# Substitutions in a minibinder against a DUF3303 family protein

The target is a DUF3303 family protein from Bradyrhizobium.

Target sequence: MKYMLEYTVRTAGLSHDQNFAGSQSLLTAFSKWKPEEEKGLTIHAFVANLAGRGGYVLVEADDPKIITTFVSKYNFWNDITVVPVIDIGESVPINASSLAWAQSASRS

Starting minibinder, the first incumbent: SMVDAEFRRLVREIEEAADGSEEEFLDAVQDLLDFQQENAGKLAEFLREHPSEYSQAAFLAMEAKGDPELGKELVEWLREKRRQQ

Modelled complex:
């Protein structure tokens, strides 16, 4: 199953020195990041917002606990929301069936 | 790959531009962010192969865009870490 992660870097109320120390610690954590440590996790995209401090990561895993484990590592630095998603090609036939049901169900 | 080489070139330009004016630095940062947006699919392959390198560069660019002074300080700190290794 695919999930869209929206991350926002926590900077509100922090001094410059606190933000610098936080950035140093996250960059250090990234310097140690190895692909094999995220077993069962596929990262499809990792992008930053064009404005503001945050971005999106598109991930995939069969077990939602894998998503929780990944997100929990970065909650120290970031606020993260998790939104389950499906490919648009999967959603189209579902939406068509739902519309047909709604039209039938709403008739008097 | 060509996308990998260009991404690395753009990261080096950010690092070199940190010694210049704020305008020069932000131009280099914006070039990387634009490239990331234009090449997101191919950079997903780069991320899977080099997660440490990609995530450090992407985070640096994001921080530098939001706070150029912080971004320049982070570049200098990364240079010092490399010299110590």
């Amino acid at each position: 199953m695919k999930y869209m992660l929206e991350y926002t870097v926590r900077t509100a109320g922090l001094s410059h020195d606190q933000n610098f120390a936080g950035s140093q610690s996250l960059l250090t954590a990234f310097s140690k990041w190895k692909p094999e440590e995220e077993k069962g996790l596929t990262i499809h995209a990792f992008v930053a917002n064009l404005a503001g401090r945050g971005g999106y990561v598109l991930v995939e895993a069969d077990d939602p606990k894998i998503i929780t484990t990944f997100v929990s590592k970065y909650n120290f630095w970031n606020d993260i929301t998790v939104v389950p998603v499906i490919d648009i090609g999967e959603s189209v036939p579902i939406n068509a069936s739902s519309l047909a049901w709604a039209q039938s169900a709403s008739r008097s | 790959s060509m996308v990998d080489a260009e991404f690395r070139r753009l990261v080096r330009e950010i690092e070199e531009a940190a010694d210049g004016s704020e305008e020069e630095f932000l131009d280099a940062v914006q070039d990387l962010l634009d490239f990331q947006q234009e090449n997101a699919g191919k950079l997903a392959e780069f991320l899977r192969e080099h997660p440490s390198e990609y995530s450090q560069a992407a985070f640096l660019a994001m921080e530098a865009k939001g706070d150029p002074e912080l971004g320049k300080e982070l570049v200098e700190w990364l240079r010092e870490k490399r010299r110590q290794q």

Everything that follows, shapes and verdicts alike, was computed: the binding calls come from scoring the interfaces of predicted structures, and nothing was measured at the bench.

1. The first candidate carried two substitutions, Gln36 to Leu on the binder's second helix and Trp77 to Leu on its fourth. It was predicted to bind far more weakly than the starting design, which stayed the incumbent. In the start, binder Gln36 lay against target Val47 and its side chain hydrogen-bonded to the backbone of target Ala48, while binder Trp77 covered target Gln24 and Leu27. With both leucines in place, the model was too unsure of the interface for contacts to be read. Leucine cannot make Gln36's hydrogen bond and is smaller than tryptophan, so either loss may have hurt; the pair does not tell us which.

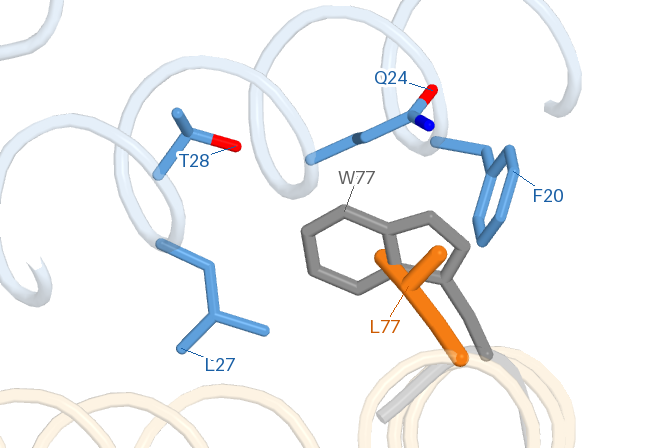
Close-up of Trp77 to Leu, with the old side chain in gray, the new one in orange and target residues Phe20, Gln24, Leu27 and Thr28 in blue. The close-ups each come from a single predicted structure, whose polar contacts are dashed; the discussion ignores those that don't recur across predictions.

2. Next came Asp34 to Glu on helix 2 together with Met62 to Thr on helix 3. This candidate scored far above the incumbent and replaced it. Asp34 had no steady partner on the target, and Glu34 only grazed target Leu50. Met62 had rested on target Tyr7, Val9, Ala48, Arg53 and Gly54. Thr62 touched fewer residues, Gly52 and Arg53, but its side chain hydrogen-bonded to the backbone of Arg53 and Gly54, and its own backbone also bonded to that of Arg53. Nearby, binder Leu33 and Lys65 picked up contacts with the target's Leu50 loop. A small polar side chain probably suits this exposed backbone, though the two substitutions were not tested apart.

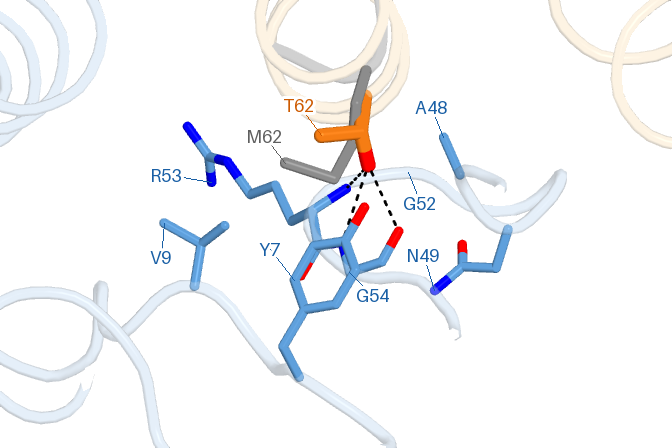
Close-up of Met62 to Thr, with target residues Tyr7, Val9, Ala48, Asn49, Gly52, Arg53 and Gly54.

3. Ser55 to Trp, on helix 3, was then paired with Glu73 to Gln, on helix 4. Predicted binding was far weaker, and the incumbent held its place. Binder Ser55 had sat against target Phe30 and Trp33, and binder Glu73 had hydrogen-bonded to target His16 while also touching Phe20. The model gave no trustworthy placement for the new side chains. Tryptophan is much larger than serine, so crowding is a fair suspicion, but the glutamine cannot be cleared on this evidence.

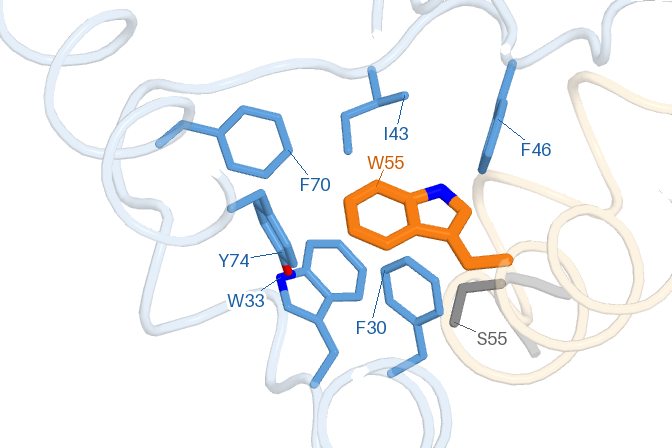
Close-up of Ser55 to Trp, with target residues Phe30, Trp33, Ile43, Phe46, Phe70 and Tyr74.

4. The fourth candidate had a single substitution, Glu63 to Met on helix 3. It was predicted to stabilize the complex by a large margin and became the new incumbent. Glu63 had formed a salt bridge with target Arg53. Met63 gave that up and lay against target Val9 and Arg53 instead. Around it, the binder's Ser55 reached target Phe46, Thr62 reached Ala48, and the backbone of Gly66 hydrogen-bonded to Arg53, although binder Asp67 lost its own salt bridge with that arginine. The likely reason is that a nonpolar side chain is better company for Val9 than a charged one.

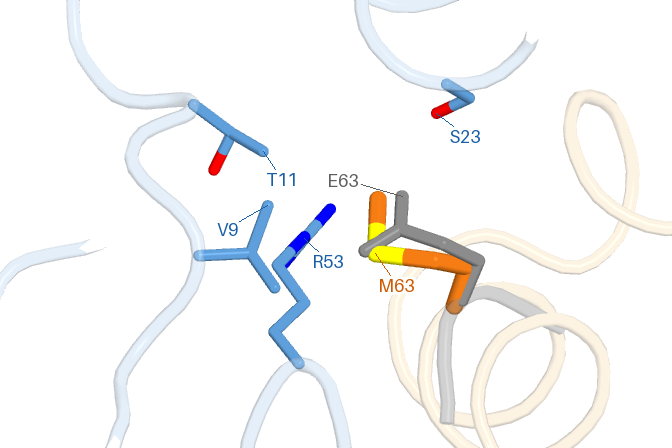
Close-up of Glu63 to Met, with target residues Val9, Thr11, Ser23 and Arg53.

5. Back on helix 2, the substitution was Gln36 to Tyr, this time alone. The candidate scored far below the incumbent and was dropped. Gln36 had been in contact with target Val47 and Ala48, with its side chain hydrogen-bonded to the backbone of Ala48. Tyr36 lost that bond and made only light contact with Phe46 and Val47. Other contacts went too, including binder Leu33 with Ala48 and the hydrogen bond from the side chain of Thr62 to the backbone of Arg53. The lost bond at position 36 probably mattered.

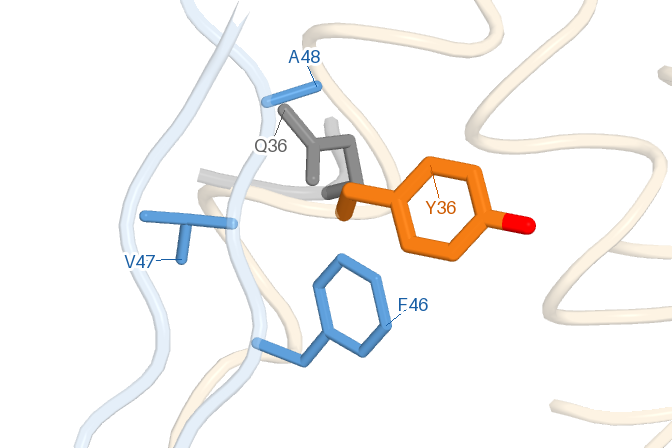
Close-up of Gln36 to Tyr, with target residues Phe46, Val47 and Ala48.

6. Tyr54 to Trp, on helix 3, was predicted to destabilize the complex severely, so the incumbent was kept. Tyr54 had both covered target Phe46 and hydrogen-bonded to its backbone. Trp54 kept only a faint touch on Phe46 and no hydrogen bond. The binder's Leu43 moved in against target Ala45 and Phe46, but Gln36 lost its contacts with Val47 and Ala48, hydrogen bond included. Keeping an aromatic ring was evidently not enough; the larger one may not fit here in the same way.

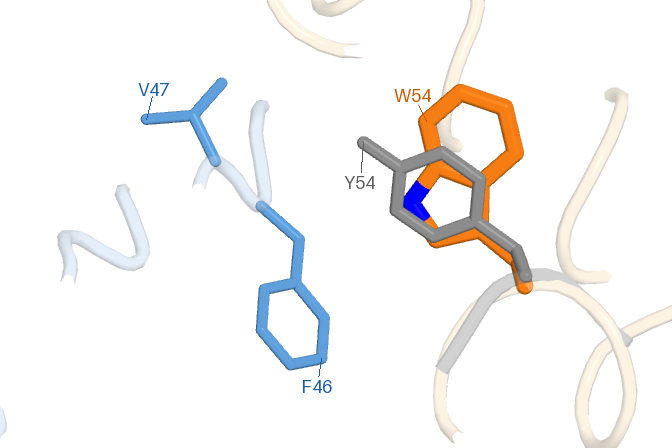
Close-up of Tyr54 to Trp, with target residues Phe46 and Val47.

7. Pro51 to Phe, near the start of helix 3, gave much weaker predicted binding, and the incumbent stood. This one is instructive, because the new side chain touched more of the target than the old one. Pro51 had rested on target Trp33 and Pro35; Phe51 met target Phe30, Trp33, Ile43, Phe46 and Phe70. Meanwhile, binder Leu47 and Ser55 both lost their contact with Trp33, and Gln36 lost its contact with Ala48. Perhaps the bulky ring displaced its neighbors, but the contact list alone would not have foretold so large a drop.

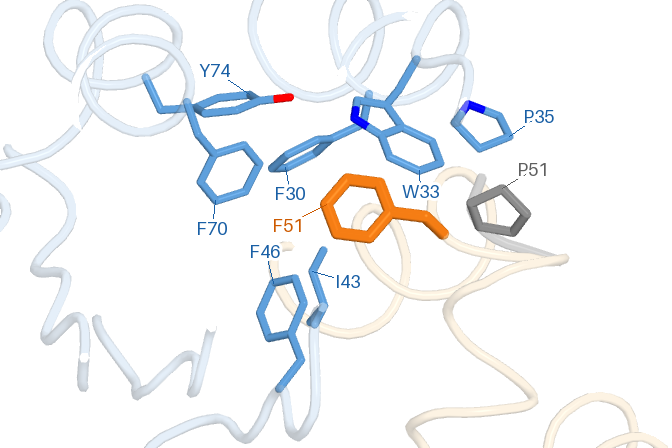
Close-up of Pro51 to Phe, with target residues Phe30, Trp33, Pro35, Ile43, Phe46, Phe70 and Tyr74.

8. For Gln56 to Tyr, also on helix 3, the prediction was again far weaker binding than the incumbent's, and the substitution was not carried forward. The side chain of Gln56 had hydrogen-bonded to the backbone of target Leu27 and lain against Leu27 and Ser31. Tyr56 kept the contact with Leu27 alone. Farther off, binder Leu33 and Thr62 let go of Ala48, and Ser55 let go of Phe46. Losing the hydrogen bond is the simplest explanation.

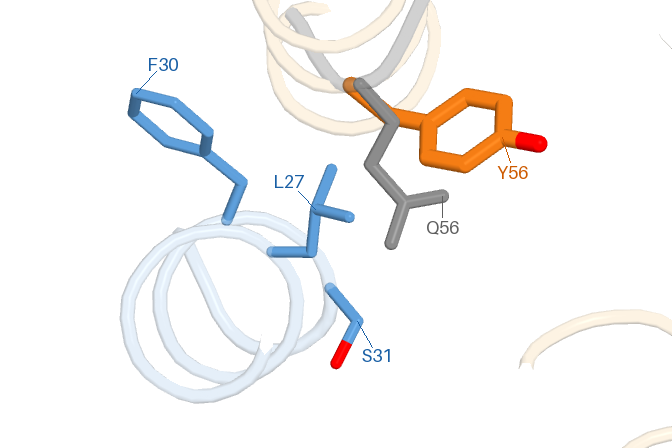
Close-up of Gln56 to Tyr, with target residues Leu27, Phe30 and Ser31.

9. Glu34 to Ala returned to a position already changed once. The candidate scored level with the incumbent, which was retained. Glu34 had just grazed target Leu50, and Ala34 did the same; the only other shift was a new contact between binder Gln56 and target Phe30. With so little resting on this side chain, its charge and length appear to matter little.

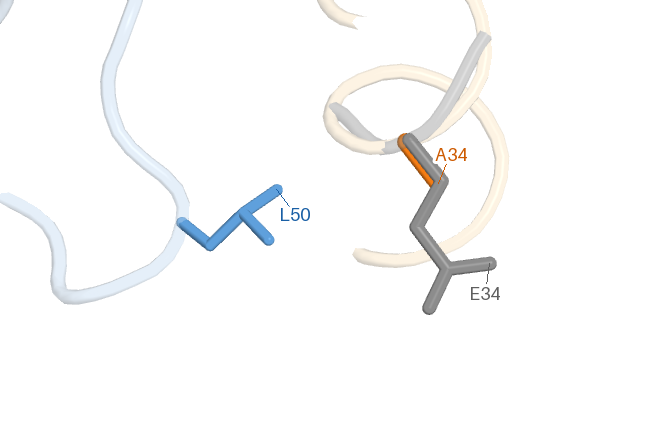
Close-up of Glu34 to Ala, with target residue Leu50.

10. Two neighbors on helix 2 changed together: Gln36 to Val and Gln37 to Phe. The pair was predicted to bind more weakly, and the incumbent remained. Both glutamines had used their side chains to hydrogen-bond to the backbone of target Ala48, with Gln37 also lying on Leu50. Val36 kept only Val47, and Phe37 brushed that same residue. Binder Leu33 lost Ala48 and Leu50 as well. Neither new side chain can form the lost hydrogen bonds, a plausible cause, though the two effects cannot be separated.

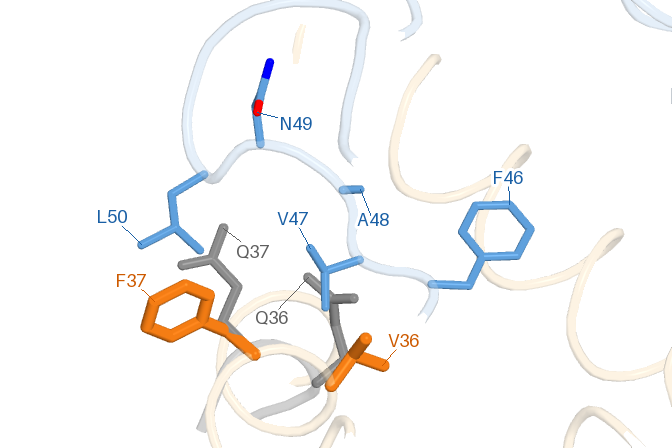
Close-up of Gln36 to Val and Gln37 to Phe, with target residues Phe46, Val47, Ala48, Asn49 and Leu50.

11. On helix 4, Glu69 to Asp was combined with Glu73 to Asp. Predicted binding was essentially unchanged, and the incumbent was kept. Glu69 had no steady partner on the target, and Asp69 merely skimmed His16. Asp73 preserved the hydrogen bond to target His16 and the contact with Phe20. Both substitutions keep the negative charge and shorten the side chain, which this region seems to tolerate.

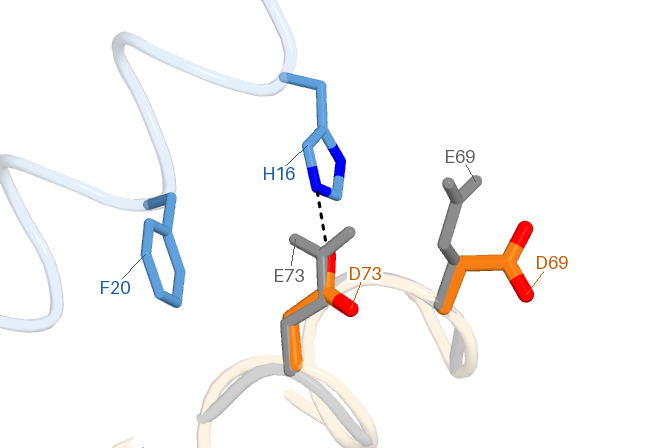
Close-up of Glu73 to Asp and Glu69 to Asp, with target residues His16 and Phe20.

12. The next pair was Lys65 to Phe on helix 3 and Trp77 to Tyr on helix 4. It scored far below the incumbent and went no further. Curiously, both new side chains kept their predecessors' partners: target Leu50 and Gly52 for position 65, and Phe20, Gln24 and Leu27 for position 77. The visible losses were elsewhere, at binder Leu33, Gln37 and Ser55. These contacts do not fully explain the result, nor do they say which substitution was responsible.

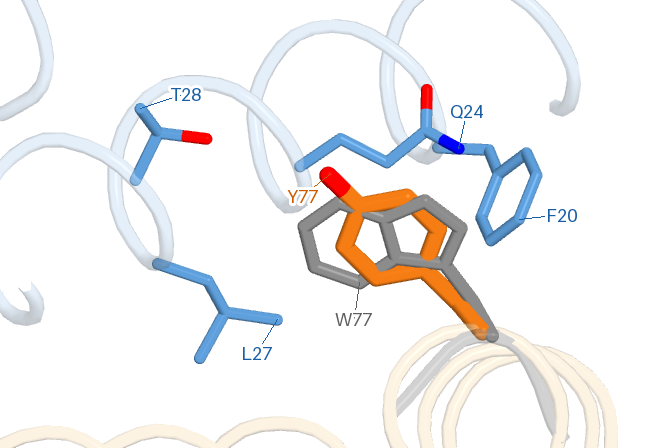
Close-up of Trp77 to Tyr, with target residues Phe20, Gln24, Leu27 and Thr28.

13. Trp77 to Asn put position 77 to the test alone, and the complex was predicted to be far less stable. The incumbent stayed. Asn77 still touched target Phe20 and Gln24, and even gained a hydrogen bond to Gln24, but it lost Leu27. Contacts from binder Leu33, Ser55 and Thr62 also disappeared. Asparagine is small and polar, so it probably could not replace the broad nonpolar cover of tryptophan.

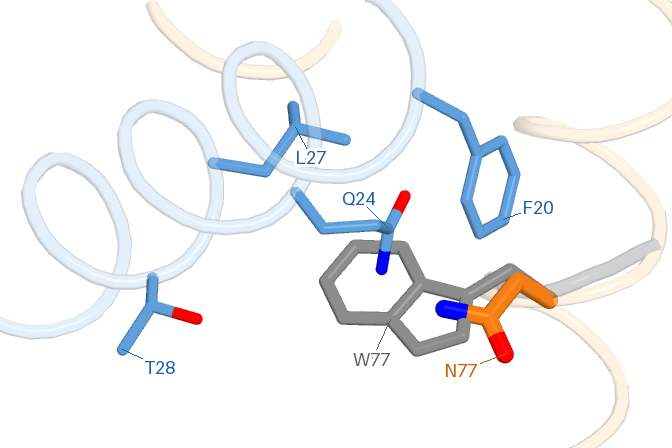
Close-up of Trp77 to Asn, with target residues Phe20, Gln24, Leu27 and Thr28.

14. With Lys65 to Gly, predicted binding was much weaker, and the incumbent was left in place. Lys65 had lain along target Leu50 and Gly52. Gly65, having no side chain, came only marginally near Ala51 and Gly52. Gln36 and Thr62 of the binder both lost contact with Ala48. The missing side chain is the likeliest culprit, perhaps aided by the flexibility glycine brings to a helix.

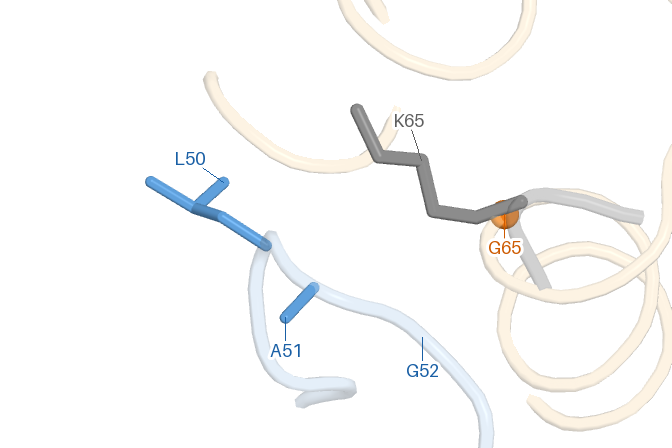
Close-up of Lys65 to Gly, with target residues Leu50, Ala51 and Gly52.

15. Phe59 to Tyr, in the middle of helix 3, was predicted to bind more weakly, and the incumbent was kept. Yet Tyr59 held every partner Phe59 had, namely target Val9, Ser23, Leu26, Leu27 and Phe30, and added a hydrogen bond to Ser23. Elsewhere, binder Ser55 lost Phe46 and Thr62 lost Gly52. Placing a polar hydroxyl among mostly nonpolar neighbors may have cost more than the new bond returned.

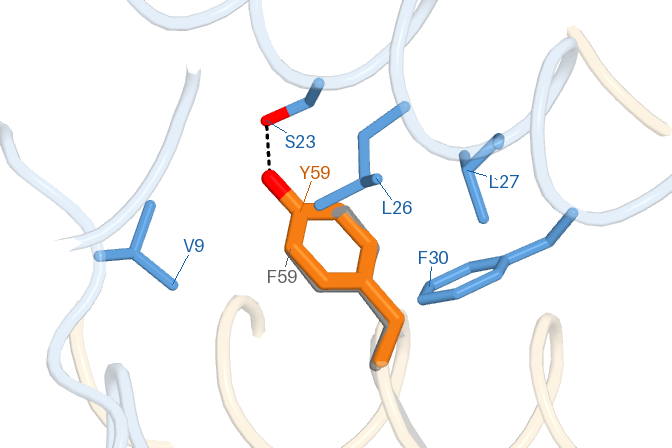
Close-up of Phe59 to Tyr, with target residues Val9, Ser23, Leu26, Leu27 and Phe30.

16. Position 36 came up again with Gln36 to Met, and the candidate scored below the incumbent, which kept its place. Met36 is close to glutamine in length, but it touched target Val47 and Ala48 only lightly, and the hydrogen bond to the backbone of Ala48 was gone. Some contacts appeared elsewhere, such as binder Lys65 with Ala51, without rescuing the prediction. Similar length without the polar group was apparently not sufficient.

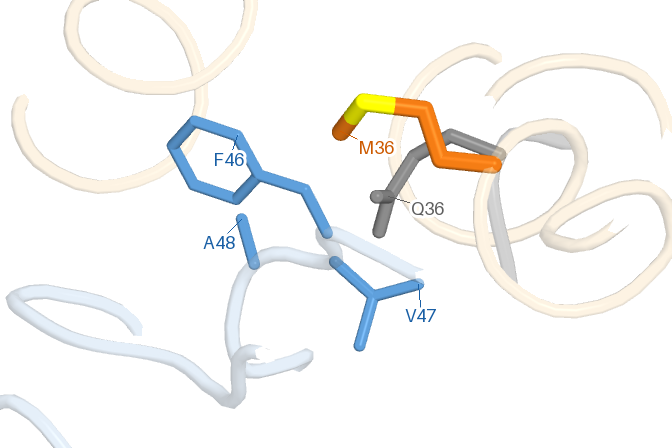
Close-up of Gln36 to Met, with target residues Phe46, Val47 and Ala48.

17. Lys65 to Arg kept the positive charge, but predicted binding was still weaker, and the substitution was not adopted. Arg65 gained a side-chain hydrogen bond to the backbone of target Leu50 and rested on Ala51 and Gly52. At the same time, binder Thr62 lost Ala48 and Met63 lost Arg53. Charge alone, then, does not account for the preference for lysine; arginine's greater bulk may have disturbed those neighbors.

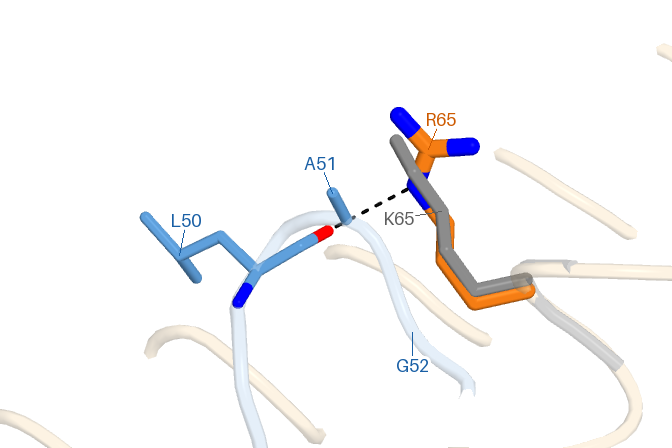
Close-up of Lys65 to Arg, with target residues Leu50, Ala51 and Gly52.

18. Glu69 to Gln, on helix 4, left the prediction about where it was, and the incumbent carried on. Neither the glutamate nor the glutamine had a steady contact with the target. Removing the charge therefore had little to disturb.

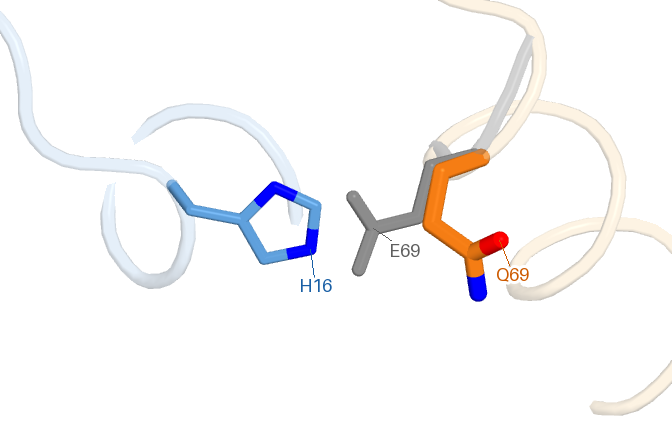
Close-up of Glu69 to Gln, with target residue His16.

19. Phe59 to Trp was predicted to give a weaker complex than the incumbent, which was kept. Trp59 still met target Val9, Leu26, Leu27 and Phe30 and added Tyr7 and Asn78, but it lost Ser23. Binder Ser55, Thr62 and Met63 each dropped a contact, with Phe46, Gly52 and Arg53 respectively. The larger ring probably fits this pocket less well than phenylalanine does.

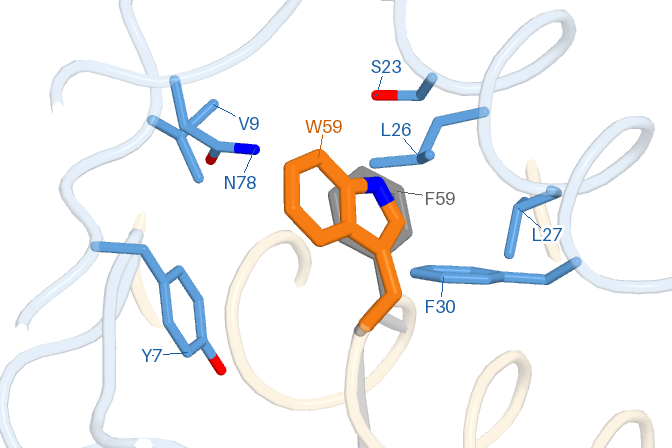
Close-up of Phe59 to Trp, with target residues Tyr7, Val9, Ser23, Leu26, Leu27, Phe30 and Asn78.

The overall best was therefore the candidate from the fourth trial, which carries Asp34 to Glu, Met62 to Thr and Glu63 to Met. It scored far above the starting design.

Final binder sequence: SMVDAEFRRLVREIEEAADGSEEEFLDAVQDLLEFQQENAGKLAEFLREHPSEYSQAAFLATMAKGDPELGKELVEWLREKRRQQ

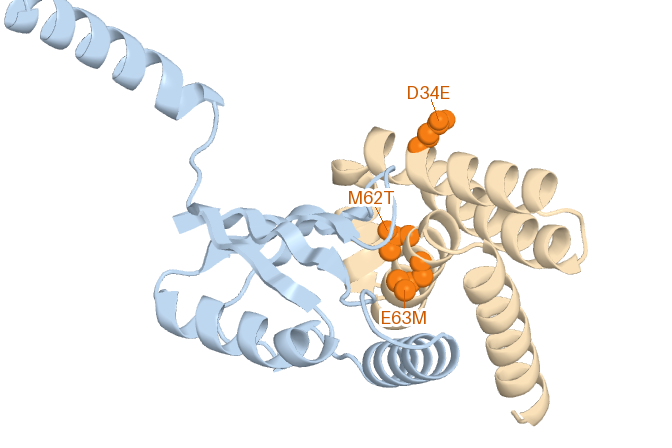
The whole final complex, with the target in pale blue, the binder in pale orange and the side chains that differ from the start shown as orange spheres.

What does this target want from a binder? The predictions favor three kinds of match. Along the target's strand and the loop after it, from Phe46 to Gly54, they favor side chains that hydrogen-bond to exposed backbone. Gln36 is the clearest case: every replacement tried there scored worse, though two came with a partner. Tyr54 does the same job at Phe46, and Thr62 at Arg53 and Gly54, with the caution that Thr62 was only tested alongside Glu34. Gln56 plays a similar role on the helix side, at Leu27.

Over the target's helix, around Phe20, Leu26, Leu27 and Phe30, the predictions favor nonpolar aromatic cover: phenylalanine at 59, where both tyrosine and tryptophan scored lower, and tryptophan at 77, where asparagine alone did badly and the smaller side chains tried in pairs fared no better. Beside Val9 and Arg53, methionine at 63 was preferred to glutamate, even at the price of a salt bridge. Lysine at 65 outscored both glycine and arginine.

As for what to avoid, the predictions warn against bulk at position 51 and, less certainly, at 55, where tryptophan was tried only in a pair. They also warn against counting contacts as if each were a gain: Phe51, Tyr59 and Trp59 all found new partners and still scored lower. Positions 34 and 69 touch the target little and look free to vary, while 73 accepted aspartate, which kept the hydrogen bond to His16.